# Designing an antibody Fv against a bacterial glutaredoxin

Target, a bacterial glutaredoxin: MRTLEIELFTSPGCPRCARLRTLVDAYAARARSGVHVCVVDVVAELDRAVELGVRATPALVVDGRLVLTGTPTPARLRSLLDERLGRSRGKRE

Starting Fv, numbered sequentially along each chain: VH: QVQLQQSGADLVRPGASVKLSCTASGFTFADAFMHWVKQRPEQGLEWIGRIDVEDGRTKYAPKFQDKATLTADTSSNTAYLQLSSLTSEDTAVYYCGRIGRDGSWGQGTTLTVSS VL: DIVMTQSQKLMSTSVGDRVSITCKASQIANEFLAWYQQKPGQSPKPLIYLISKRDTGVPDRFTGSGSGTDFTLTINNVQSDDLADYFCLQLDPRLSTFGAGTKLELK

All structures and binding effects described here are computed, not measured.

## Round 1

Problem: The starting Fv is the first template, meaning the best design so far. Its heavy and light residues are marked H: and L:, while target residues have no prefix. What does L:N30->K in CDR-L1 do?

Solution: The substitution is expected to reduce affinity. L:N30 rests against R55 in a target loop, whereas the lysine variant has no reliably modelled binding position. A positive charge beside an arginine may be repelled. The template stays.

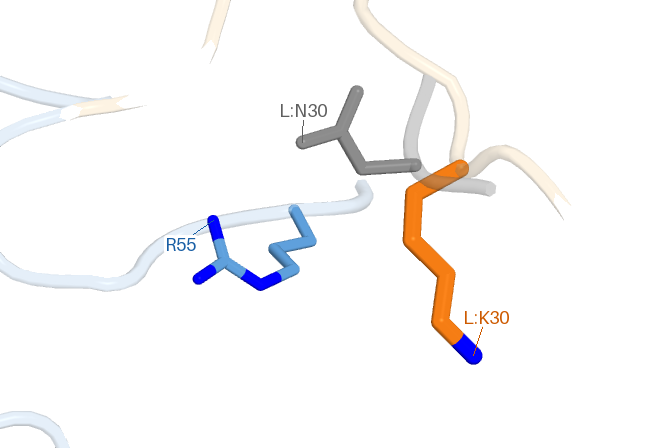
L:N30->K near R55, with the old side chain in gray, the new one in orange and the target in blue. Dashes in these pictures mark polar contacts in a single prediction; some don't hold up in repeat predictions, and the text doesn't count them.

## Round 2

Problem: How does the Fv respond to H:R101->H + L:I28->H, in CDR-H3 and CDR-L1?

Solution: The predicted effect is negative. In the template, H:R101 lies against A44 and L:I28 makes a backbone hydrogen bond to R55. With both histidines present, the placement of the Fv is uncertain, so neither substitution can be singled out. Both are dropped.

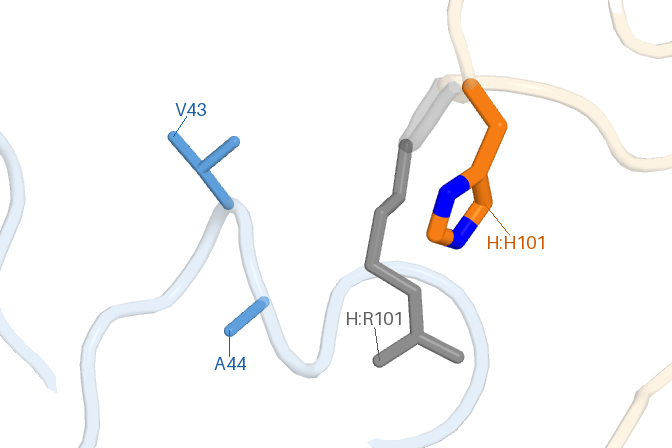
H:R101->H near V43 and A44, with the variant overlaid on the template's pose.

## Round 3

Problem: What follows from L:L91->P in CDR-L3?

Solution: This is predicted to be neutral. The leucine sits against L46 and V50 on a target helix, while the shorter proline only grazes V50. Since that loss carries no apparent cost, the leucine's contacts seem dispensable. The template is unchanged.

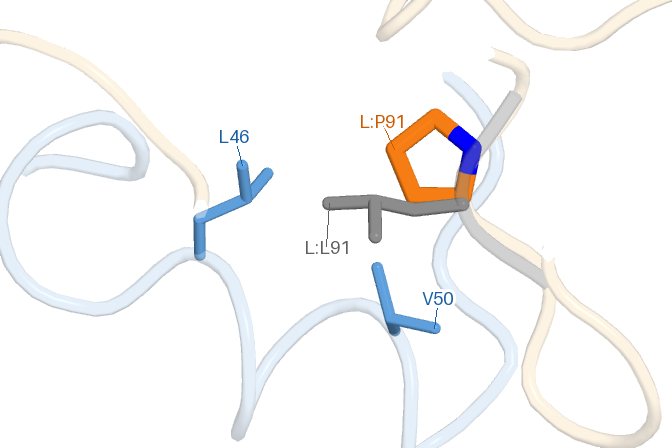
L:L91->P beside L46 and V50.

## Round 4

Problem: How does a polar residue fare at the same position, with L:L91->Q?

Solution: Affinity is expected to stay about the same. Glutamine keeps the V50 contact, gives up L46 and forms a hydrogen bond to D47. The position borders both greasy and charged parts of the helix, which may explain why it accepts such different side chains. The template keeps its leucine.

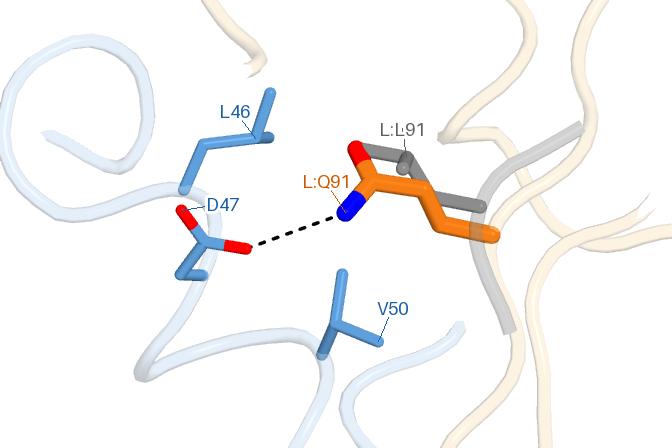
L:L91->Q with L46, D47 and V50.

## Round 5

Problem: What is the effect of L:E31->I + L:L50->R, in CDR-L1 and CDR-L2?

Solution: The pair is predicted to be strongly deleterious. L:E31 pairs backbone to backbone with R55, touches A56, and hydrogen bonds to both the backbone and side chain of T57. L:L50 leans on V42. The variant yields no dependable binding arrangement.

Isoleucine cannot make side-chain hydrogen bonds, and arginine brings charge to a nonpolar contact. Either could matter, and this round cannot separate them. Neither is kept.

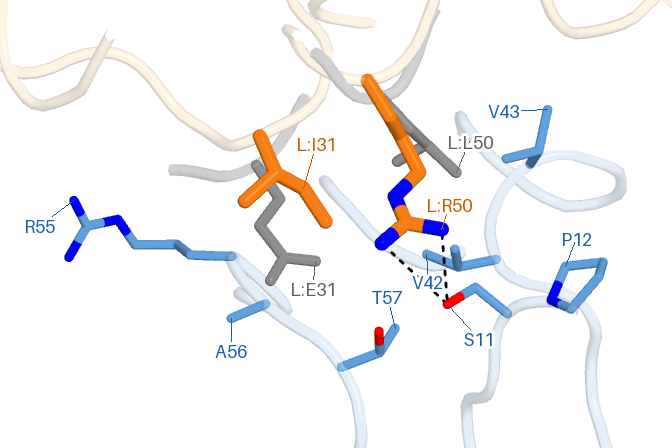
L:E31->I + L:L50->R among target residues including V42, R55, A56 and T57.

## Round 6

Problem: What happens when H:D55->N removes a negative charge from CDR-H2?

Solution: The predicted effect is negligible. Neither aspartate nor asparagine makes a lasting contact with the target. Elsewhere, H:H35 gains packing against D47, and H:R57 loses its salt bridge to E51. These shifts may offset each other, or simply matter little. The template remains as it is.

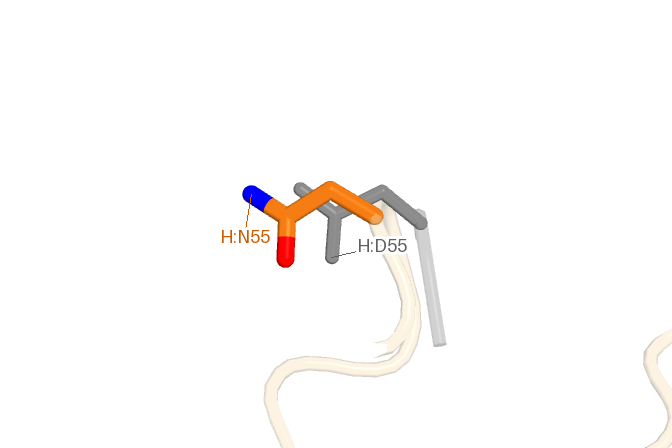
H:D55->N, with no target residue near enough to be drawn.

## Round 7

Problem: What does L:L50->R do on its own?

Solution: It is expected to reduce affinity sharply. The leucine lies against V42, but with arginine the Fv cannot be placed with any certainty. A long, charged side chain probably suits this hydrophobic spot poorly. This substitution is enough to account for a loss like that in round 5, which leaves the effect of L:E31->I unknown. The leucine stays.

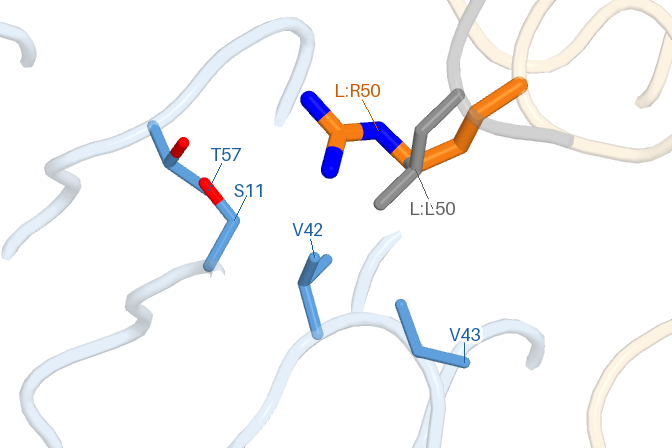
L:L50->R near S11, V42, V43 and T57.

## Round 8

Problem: In CDR-H1, how does H:F33->L compare with the template?

Solution: The substitution is predicted to be deleterious. The phenylalanine ring lies against D47 and E51, about one helical turn apart, and the leucine variant has no well-defined pose. Both side chains are hydrophobic, so the difference may be shape: a flat ring can cover more of the helix than a branched chain. The template is retained.

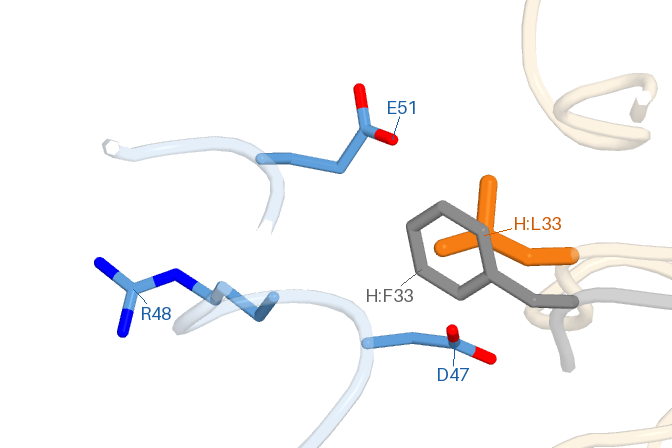
H:F33->L facing D47, R48 and E51.

## Round 9

Problem: What comes of enlarging an aromatic ring in CDR-L1 with L:F32->W?

Solution: The predicted effect on affinity is negative. L:F32 nestles among V42, L46, V50, V54 and R55, a largely hydrophobic patch formed by the helix and its flanking loops. With tryptophan, the model of the complex is unreliable. The larger ring may not fit the space that phenylalanine fills, and it is not carried forward.

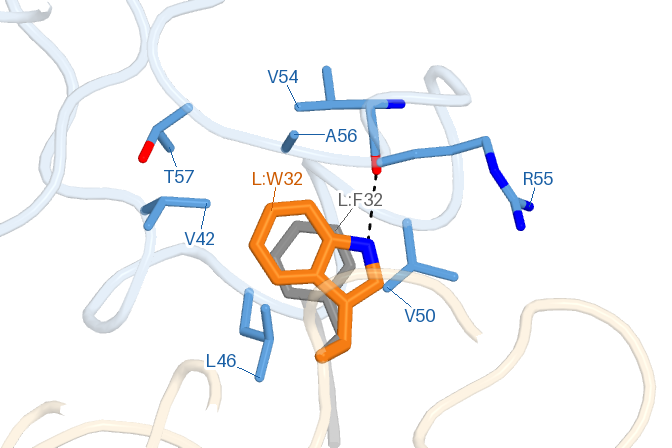
L:F32->W near target residues including V42, L46, V50, V54 and R55.

## Round 10

Problem: What results from L:I28->T + L:F32->D, both in CDR-L1?

Solution: A large reduction in affinity is expected. The template's backbone hydrogen bond from L:I28 to R55 and the packing of L:F32 have no trustworthy counterpart in the variant, whose pose is uncertain. Burying aspartate among valines and a leucine would be costly, making it the likelier cause, but the threonine's share is not isolated. Both are discarded.

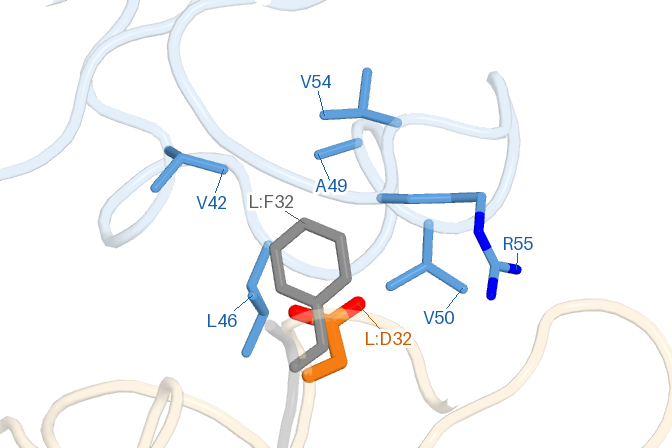
L:F32->D near V42, L46, V50, V54 and R55, with the variant overlaid on the template's pose.

## Round 11

Problem: What does exchanging one basic residue for another, H:R101->K, do in CDR-H3?

Solution: This is expected to enhance affinity greatly. Arginine touches A44, whereas lysine settles against the neighboring V43. The positive charge is conserved, and lysine's slim, flexible chain may fit this surface better than arginine's broad tip, although so small a shift in contacts does not fully explain the size of the gain. The variant becomes the template.

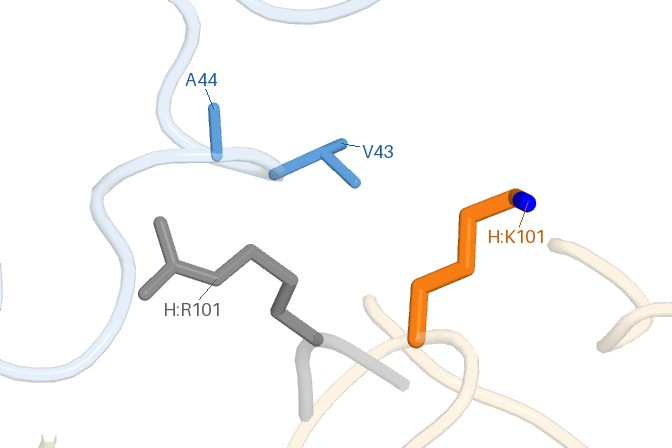
H:R101->K beside V43 and A44.

## Round 12

Problem: How does the new template take H:I99->L + L:F32->V, in CDR-H3 and CDR-L1?

Solution: The predicted effect is strongly negative. H:I99 only brushes L46 and D47, while L:F32 fills the hydrophobic patch. The variant has no convincing modelled position on the target. Valine may leave much of that patch uncovered, which would fit a need for phenylalanine's size and shape, but H:I99->L could also contribute. Neither is adopted.

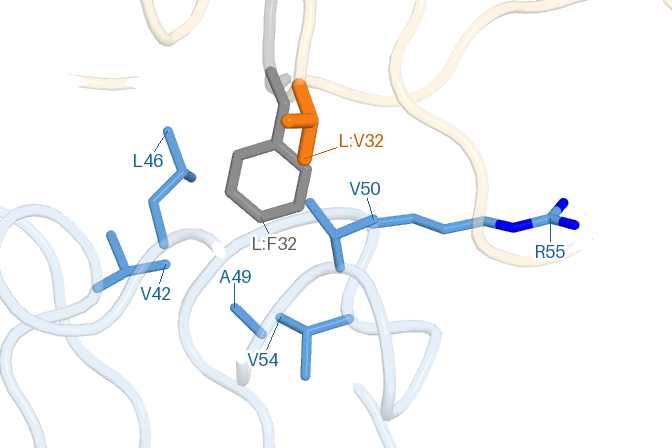
L:F32->V near V42, L46, V50, V54 and R55.

## Round 13

Problem: What is the consequence of L:P93->K in CDR-L3?

Solution: The substitution is predicted to be beneficial. Proline contacts V50, while lysine lies along E51. No salt bridge is modelled between them, but a positive charge near this acidic residue is plausibly favorable. Removing proline may also let the loop adjust. The new template carries both H:K101 and L:K93.

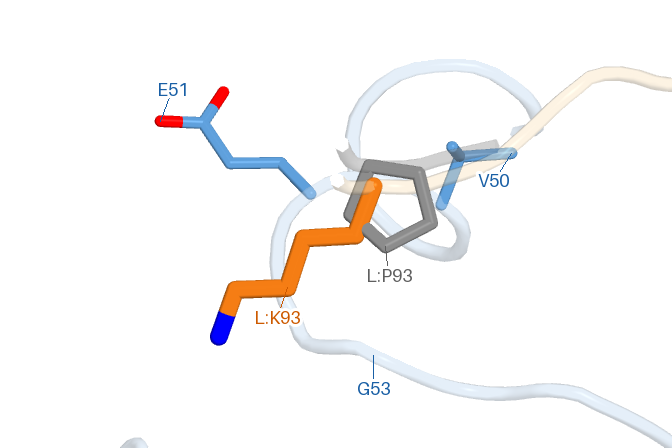
L:P93->K near V50, E51 and G53.

## Round 14

Problem: What do H:F33->Y + L:L91->P, in CDR-H1 and CDR-L3, do together?

Solution: The pair is expected to enhance affinity. In this template H:F33 lies against D47, and tyrosine preserves that contact with the same flat ring that leucine lacked in round 8. Proline again gives up L46 and only skims V50. Meanwhile, H:I99 now sits firmly against L46 and D47, suggesting that the Fv settles differently on the helix.

L:L91->P was predicted to be neutral in round 3, but on an earlier template, so the gain cannot be assigned to tyrosine alone. Both substitutions enter the template.

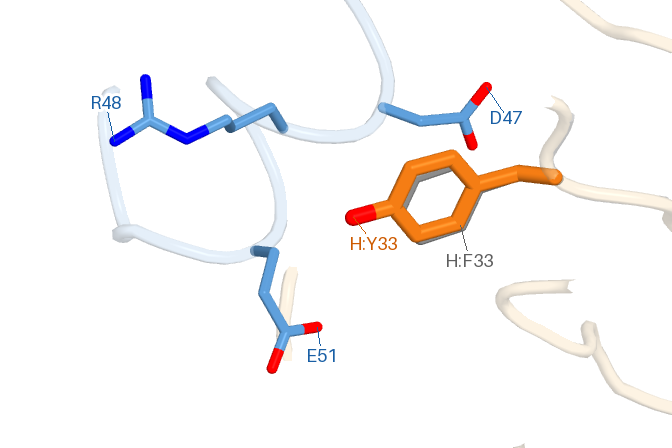
H:F33->Y facing D47, R48 and E51.

## Round 15

Problem: What does L:Y49->W, in the framework just before CDR-L2, do to this template?

Solution: It is predicted to be highly deleterious. Tyrosine rests on V43, whereas tryptophan contacts L46. L:L50 picks up V43, and H:I99 loses its hold on L46 and D47. The bulkier ring seems to intrude on the helix at the expense of CDR-H3 packing. The tyrosine stays.

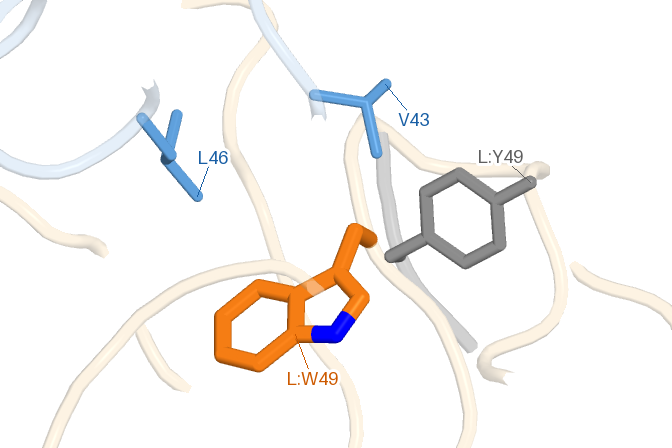
L:Y49->W with V43 and L46.

## The final design and what the target favors

The best design overall is the template from round 14, carrying H:F33->Y + H:R101->K + L:L91->P + L:P93->K. It is predicted to bind far better than the starting Fv, and its interface is modelled with confidence.

Final sequence: VH: QVQLQQSGADLVRPGASVKLSCTASGFTFADAYMHWVKQRPEQGLEWIGRIDVEDGRTKYAPKFQDKATLTADTSSNTAYLQLSSLTSEDTAVYYCGRIGKDGSWGQGTTLTVSS VL: DIVMTQSQKLMSTSVGDRVSITCKASQIANEFLAWYQQKPGQSPKPLIYLISKRDTGVPDRFTGSGSGTDFTLTINNVQSDDLADYFCLQPDKRLSTFGAGTKLELK

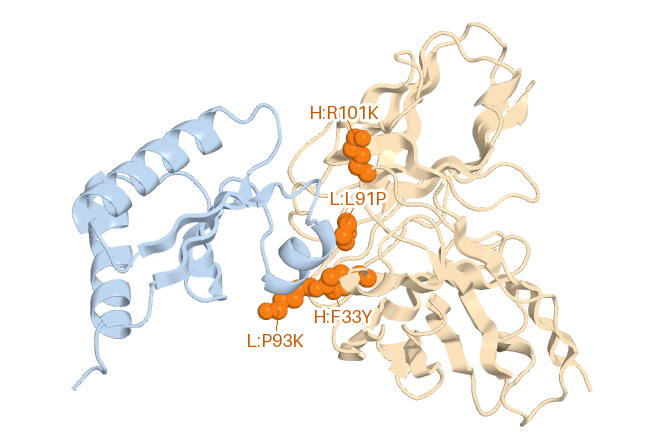
The final complex, with the target in pale blue, the Fv in pale orange and the side chains that differ from the start as orange spheres.

The predictions favor closely fitted side chains on the target's hydrophobic surface: phenylalanine at L:32 for the patch of V42, L46, V50 and V54, leucine at L:50 against V42, and tyrosine at L:49 and lysine at H:101 against V43. H:I99 covers L46 and D47, while L:91 is comparatively tolerant.

On the acidic side of the helix, they favor an aromatic ring at H:33 and basic residues around E51. In the final model, H:Y33 lies on D47 and H:H35 hydrogen bonds to it. H:R50, H:R57 and H:K59 form salt bridges with E51, with L:K93 alongside. The loop from R55 to T57 is held by hydrogen bonds from L:I28 and L:E31, by packing from L:N30, and by a salt bridge between L:D92 and R55.

The predictions argue against tryptophan at L:32 or L:49, leucine at H:33, and a positive charge at L:30 or L:50. Small or acidic residues at L:32 also look unfavorable, though they appear only alongside other substitutions.